Scientist: The target is an SRPBCC family protein from Myxococcota: MRRCDISLELDCPPERFWQLYFDADFNRETFVDALGWEPPTILEFRSDEREIVRNLSARPRLDIPGKVAKLIGEQLGYREWGRFDRGRSEFVFRHRTNIFGERMKMSGRSSGEPLGEARMRWRTKIDIECSILGVGRLLERTVEQNIEKSYPVCARYWNRWLAAHPNAKSAS

The starting nanobody, numbered sequentially like the target, is: EVQLVESGGGLVQAGGSLGLSCSASGLISNIYRYGWYRQAPGKQREFVARIRLLNIADYADTVKGRFTISRDNAKNTVYLQMNSLKPEDTAVYYCSSRDYLGNDYWGQGTLVTVSS

Predicted starting complex, target first:
């Protein structure tokens, strides 16, 4: 098992961030324009006063060593089951890949801490577990390294986007 | 399961202004985007404007600076303010919406006629 703990600063308050995070066009733009992935597909979405439930599928583009590339093959994808708790302002999620079944599990939680009225600290903790004999730790490390590269890319993209959209601060 | 009802169409002289509204009802909690499209006689339906939940708006080049889309989330209503109207703006205007699963919903349309 590997654990990631990633903390980044965003140029909006937490409530605004979660509104953008769950906007389907913004989500697509993050995957495509920030990460260079294929567009995600939202498979389930429910929202009420207490929570948002979202399931999606995605095809990540990983920076992977040749040895790992042979194990993953051509069309690595994952499904995410996610729940945002409005009272706790916390997003909890699980991933399953299309090629490893139950032998590769990812789970995480994200939260936002206000940094004054206009900024926040975005913190995400991710557990990565792979039980594939001989290569499980290599796969865990590869996924960890890609997460540690991609999260800062998203944060930089989001901050550029926020700077380009000052009217978004009046959304409610 | 989502119903959209447009209103505000009519006859207006070139250079004039007209406001359209679209009332949304039904299972609207999953709608994340509204838009306006239009179809002139003998032409294909074309994009006019769209607005997301955070008032992020996009416009067709032919209407930028003249048209403004807005929404009132408390009333579940989307508006299209059309200024500096031209005869080329004559069309049936349709309200649209999209839910998180990718389903599109359409209103019946409202006719806007711009006379010279």
């Amino acid at each position: 098992m590997r654990r990631c703990d990633i903390s980044l600063e965003l140029d909006c308050p937490p409530e605004r961030f979660w509104q953008l995070y769950f906007d389907a066009d913004f989500n697509r733009e993050t995957f495509v324009d920030a990460l260079g992935w294929e567009p995600p597909t939202i498979l389930e979405f429910r929202s009420d006063e207490r929570e948002i439930v979202r399931n999606l599928s995605a095809r990540p583009r990983l920076d992977i060593p040749g040895k790992v590339a042979k194990l993953i093959g051509e069309q690595l994808g994952y499904r995410e089951w996610g729940r945002f708790d409005r009272g706790r302002s916390e997003f909890v999620f699980r991933h399953r890949t299309n090629i490893f079944g139950e032998r590769m599990k990812m789970s995480g939680r994200s939260s936002g801490e206000p940094l004054g009225e206009a900024r926040m600290r975005w913190r995400t903790k991710i557990d990565i577990e792979c039980s594939i004999l001989g290569v499980g730790r290599l796969l865990e490390r590869t996924v960890e390294q890609n997460i540690e590269k991609s999260y800062p890319v998203c944060a930089r993209y989001w901050n550029r986007w926020l700077a380009a959209h000052p009217n978004a601060k009046s959304a409610s | 399961e989502v119903q959209l009802v447009e209103s505000g169409g009519g006859l207006v002289q070139a250079g004039g202004s007209l406001g359209l509204s679209c009332s949304a009802s039904g299972l609207i909690s999953n709608i994340y985007r509204y838009g306006w499209y239009r179809q002139a006689p003998g032409k294909q339906r074309e994009f006019v404007a769209r607005i997301r939940l955070l008032n992020i708006a996009d416009y067709a080049d032919t209407v930028k600076g003249r048209f403004t889309i807005s929404r009132d989330n408390a009333k579940n209503t989307v508006y299209l303010q059309m200024n500096s109207l031209k005869p080329e703006d004559t069309a049936v205007y349709y309200c649209s919406s999209r839910d998180y699963l990718g389903n599109d919903y359409w209103g019946q349309g409202t006719l806007v006629t711009v006379s010279s």

Colleague: Every structure and binding effect here comes from prediction rather than laboratory measurement.

Scientist: What affinity change is expected from the binder replacement Tyr100Val?

Colleague: A large predicted decrease. Tyr100, in CDR3, hydrogen-bonds to the backbone of target Phe22 and rests against Ala24, Ile42 and Phe45. The valine design has no reliable placement, perhaps because a short, nonpolar side chain cannot supply that bond.

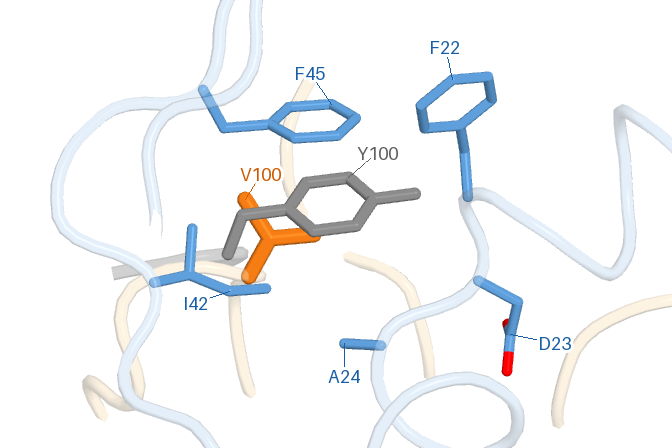
Tyr100Val near target Phe22 and Phe45, with the old side chain gray, the new one orange and target residues blue. Each close-up shows one of several predicted models, with close polar atoms joined by dashes; the description keeps to bonds found in a majority of the models.

Scientist: Is Arg52Lys with Tyr100Phe affinity-enhancing, affinity-reducing or neutral?

Colleague: Strongly affinity-reducing, by prediction. Arg52, in CDR2, forms salt bridges with target Asp23, Asp25 and Glu29. Lysine keeps the charge but changes its geometry, while phenylalanine lacks tyrosine's hydroxyl. No convincing complex emerges, and either replacement could be responsible.

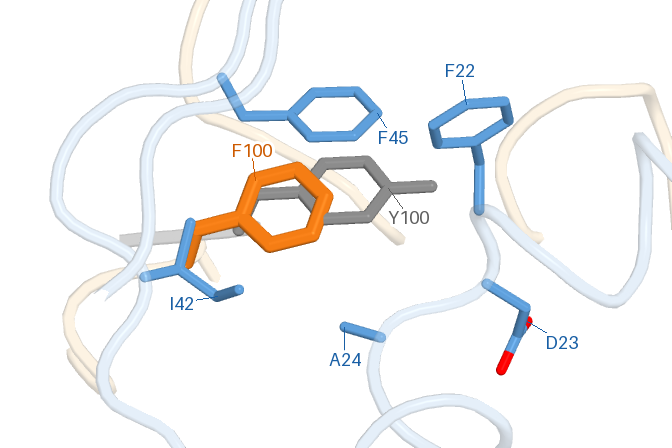
Tyr100Phe beside target Phe22, Ala24 and Phe45.

Scientist: How does Asn55Ser with Tyr100Ser stack up against the template, the best design so far?

Colleague: Far behind on predicted binding, with no settled pose. Binder Asn55 has no steady target contact, so suspicion falls on Ser100, probably too short to reach where tyrosine does.

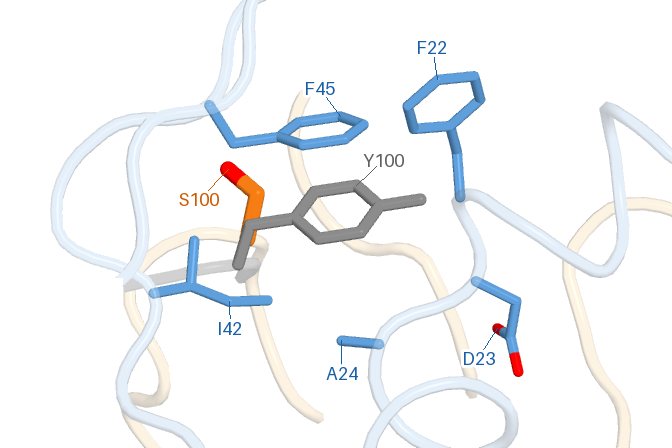
Tyr100Ser beside target Phe22, Ile42 and Phe45.

Scientist: Do Arg33Tyr, Arg52His and Tyr100Leu make it bind better?

Colleague: No, predicted binding is far worse. Arg33, in CDR1, pairs with target Asp25, so this design removes positive charges facing the acidic patch along with position 100's hydrogen-bonding group. Its placement is uncertain, and the effects cannot be separated.

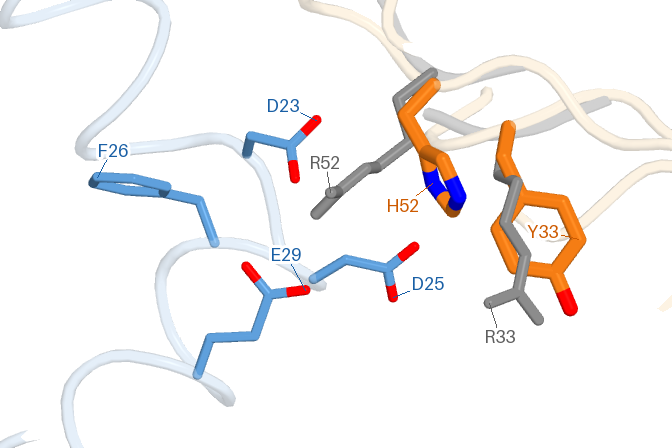
Arg52His and Arg33Tyr, overlaid on the template's pose, near target Asp23, Asp25 and Glu29.

Scientist: Does Tyr100Gln make it a weaker binder?

Colleague: Stronger, in fact, by prediction, and this becomes the template. Glutamine keeps the bond to target Phe22's backbone and the contact with Phe45, and adds a bond to Ala24's backbone. Its amide can both donate and accept hydrogen bonds, which plausibly outweighs the lost contact with target Ile42.

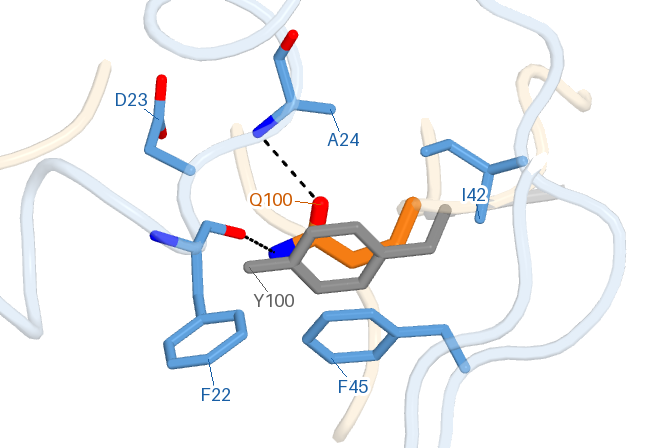
Tyr100Gln beside target Phe22, Ala24 and Phe45.

Scientist: What is the expected affinity change for Gln100Arg?

Colleague: A large computed decrease, with no dependable pose. Arginine is longer and charged, and its side chain only donates hydrogen bonds, so it probably cannot match glutamine's fit to the target backbone.

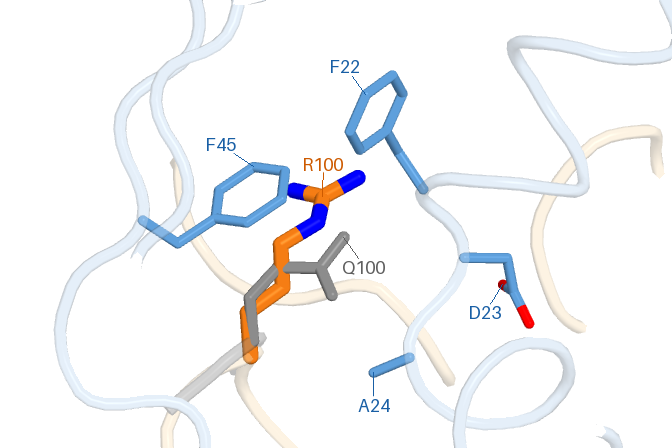
Gln100Arg near target Phe22, Asp23 and Ala24.

Scientist: How would you classify Leu101His?

Colleague: As sharply affinity-reducing in the prediction. Leu101, in CDR3, lies against target strand residues Ile42 and Glu44. The histidine design cannot be placed reliably; a bulky, polar ring may fit that surface poorly.

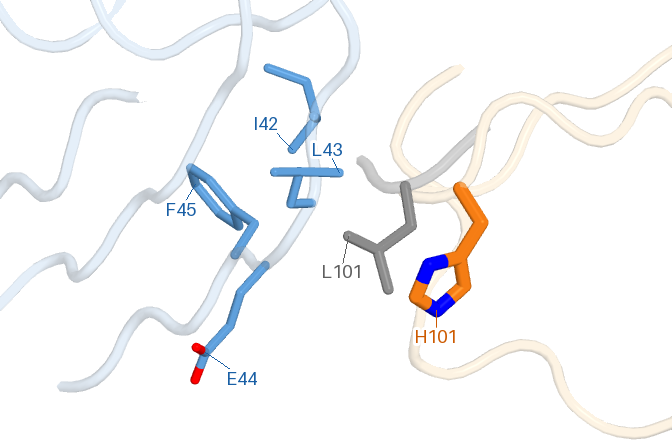
Leu101His beside target Ile42 and Glu44.

Scientist: Where does Arg52Leu with Leu101Ile stand against the template?

Colleague: Far behind on modelled binding, and its pose is unresolved. Leucine cannot replace Arg52's salt bridges to target Asp23 and Glu29. That seems a likelier cause than the conservative replacement at 101, though neither is isolated.

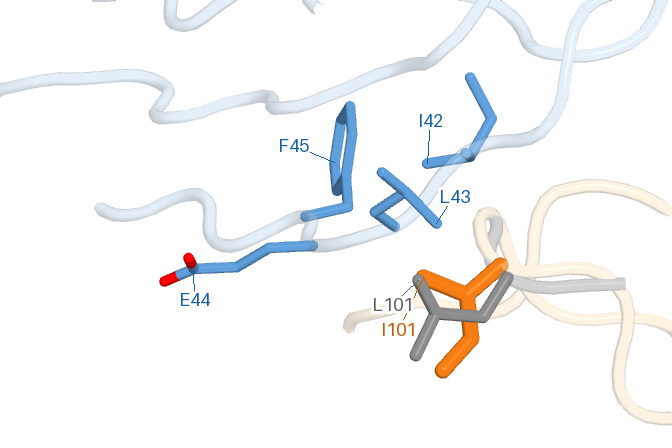
Leu101Ile, overlaid on the template's pose, near target Ile42 and Glu44.

Scientist: Does binding improve with Arg52Asn, Leu54Gln and Gln100Leu?

Colleague: No, it is predicted to fall steeply. The binder gives up Arg52's charge and Gln100's amide, while CDR2 position 54, which touches target Arg16 and Ala168 in the template, turns polar. No trustworthy complex shows which matters most.

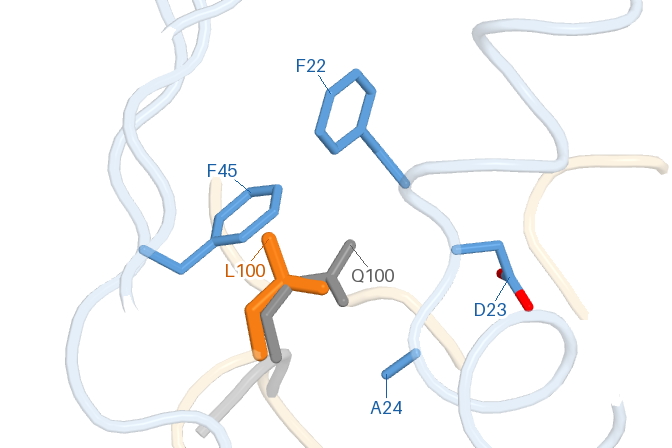
Gln100Leu, overlaid on the template's pose, near target Phe22 and Ala24.

Scientist: Is the binder weaker with Arg33Gln?

Colleague: Yes, it is predicted to be weaker. Arg33 lies against target Asp25 and forms a salt bridge with it, whereas neutral glutamine only grazes it. This lone replacement suggests that the charge pairing matters.

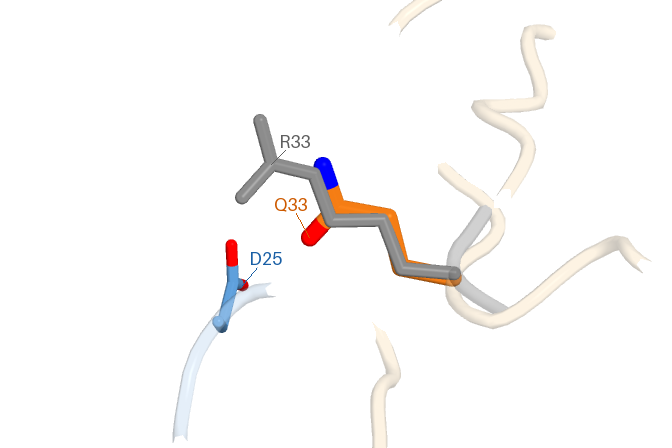
Arg33Gln beside target Asp25.

Scientist: What should Leu54Arg with Ile56Thr do to affinity?

Colleague: A large decrease is expected, with no clear pose. Arginine would put positive charge near target Arg16, and threonine shrinks the hydrophobic CDR2 side chain that meets target Trp161. Repulsion, lost packing or both could contribute.

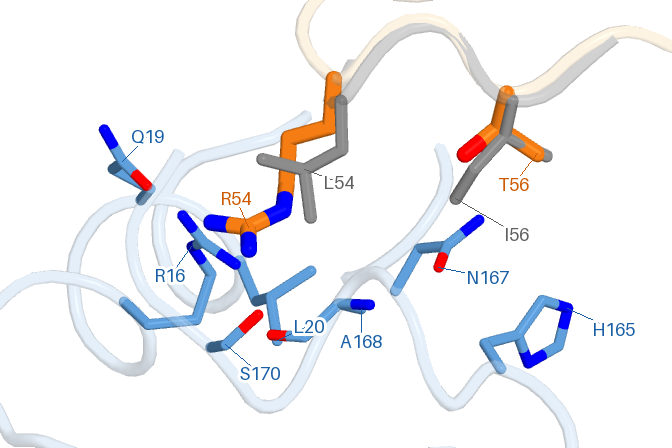
Leu54Arg and Ile56Thr, overlaid on the template's pose, near target Arg16, Leu20 and His165.

Scientist: Is Arg33Tyr with Leu54Tyr enhancing, reducing or neutral?

Colleague: Strongly reducing for predicted affinity. Tyr33 cannot form the salt bridge to target Asp25, and Tyr54 may crowd target Arg16. Without a credible pose, both explanations remain tentative.

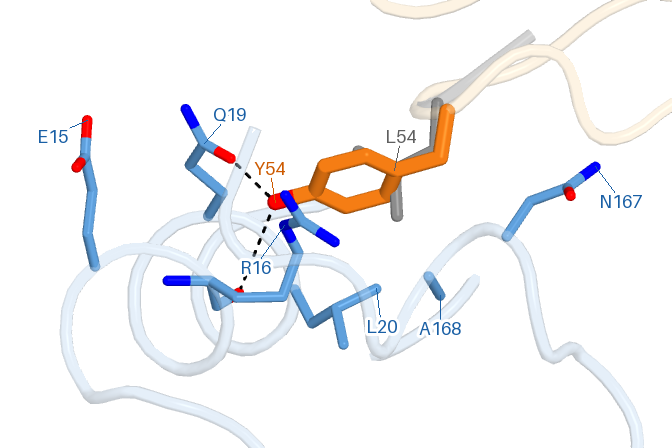
Leu54Tyr near target Arg16, Gln19 and Ala168.

Scientist: How does Leu54Glu with Leu101Val compare with the template?

Colleague: It is ahead on predicted binding, and both replacements carry forward. Glu54 makes a salt bridge with target Arg16, where leucine only rests against it, and the smaller Val101 still meets target Ile42 and Glu44. The new charge pair is a plausible reason, but its share is not isolated.

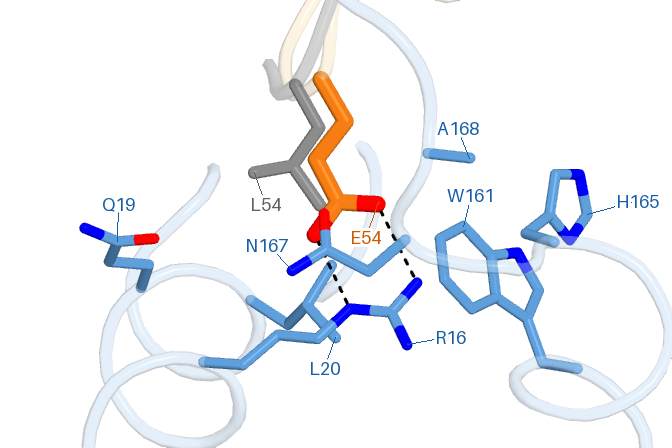
Leu54Glu near target Arg16, Gln19 and Leu20.

Scientist: Do Arg33Ser, Leu53Ile and Glu54Asp help it bind?

Colleague: No, computed binding is much worse. Asp54 keeps the bridge to target Arg16, and Ile53, in CDR2, trades target Leu20 for Gln19 while retaining Asp23. Ser33, however, loses the bridge to target Asp25, and binder Asn30 loses its packing against target Phe45. The loss at 33 is a likely contributor, given Arg33Gln.

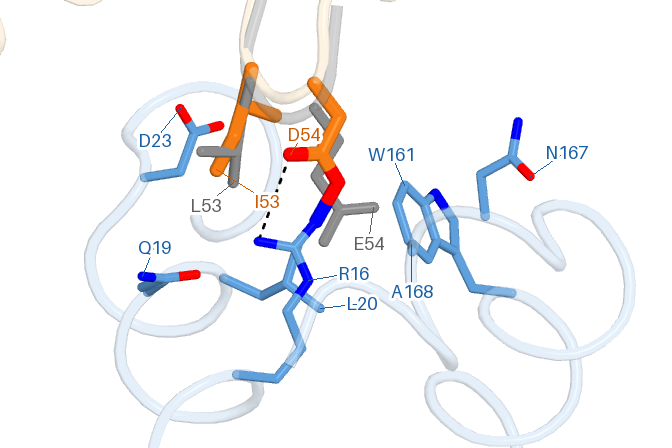
Leu53Ile and Glu54Asp near target Arg16, Gln19, Leu20 and Asp23.

Scientist: Would Tyr32Asn, Leu53Ile and Asn55Asp weaken the binder?

Colleague: They are predicted to strengthen it, and this design becomes the template. Asn32, in CDR1, keeps the hydrogen bond to target Asp25 without tyrosine's packing against Ala24 and Asp25. Ile53 touches target Leu20 and Asp23 as leucine does, and Asp55 has no steady partner. Meanwhile, binder Arg52 loses its bridges to target Asp23 and Asp25, and binder Gln100 its bond to target Phe22. These contacts do not explain the gain.

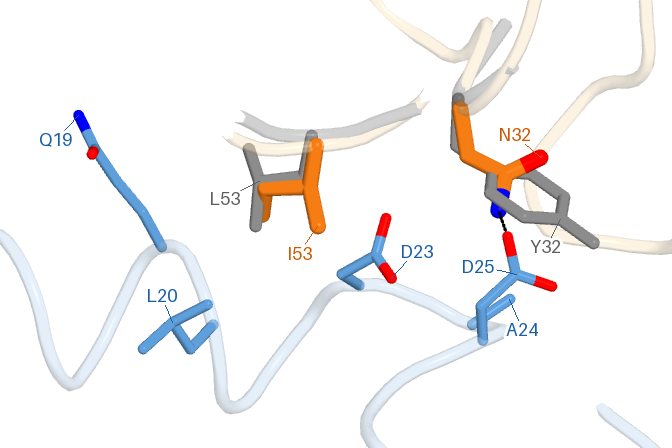
Leu53Ile and Tyr32Asn near target Leu20, Asp23 and Asp25.

Scientist: What affinity change is expected for Val101Thr?

Colleague: None to speak of in the prediction, so the template keeps valine. Threonine has a similar branched shape and meets the same target residues, Ile42, Glu44 and Phe45, suggesting that a hydroxyl is tolerated here.

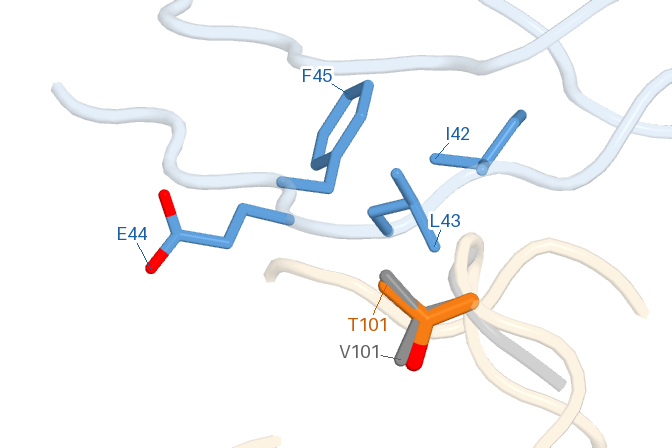
Val101Thr beside target Ile42, Glu44 and Phe45.

Scientist: Which design is best overall?

Colleague: The one carrying Tyr32Asn, Leu53Ile, Leu54Glu, Asn55Asp, Tyr100Gln and Leu101Val. Its interface is confidently modelled, and its predicted binding is far better than the starting nanobody's: EVQLVESGGGLVQAGGSLGLSCSASGLISNINRYGWYRQAPGKQREFVARIRIEDIADYADTVKGRFTISRDNAKNTVYLQMNSLKPEDTAVYYCSSRDQVGNDYWGQGTLVTVSS

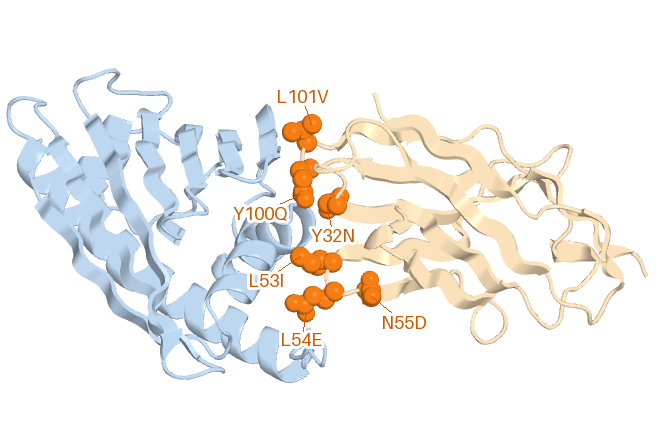
The final complex, with the target pale blue, the binder pale orange and side chains that differ from the start as orange spheres.

Scientist: What does this target want from a binder?

Colleague: The predictions favor complementary charges: binder Arg33 and Arg52 facing target Asp25 and Glu29, and binder Glu54 facing target Arg16. At binder position 100 they favor glutamine, whose neutral amide reaches the target backbone at Ala24 while the side chain lies against Phe45. Position 101 suits a compact, branched residue, valine or threonine, along the target strand.

Around these, binder Ile53 covers target Leu20 and Asp23, and binder Ile56 meets target Trp161 and His165. Binder Asn32 hydrogen-bonds to target Asp25, while binder Ser29 and Asn30 bond to the target backbone at Ser47 and Phe45, though none of these contributions is isolated.

The predictions argue against neutralizing Arg33, putting valine or arginine at 100, or putting histidine at 101. Replacing Arg52, or placing arginine or tyrosine at 54, also looks unfavorable, but that evidence comes only from designs with several replacements.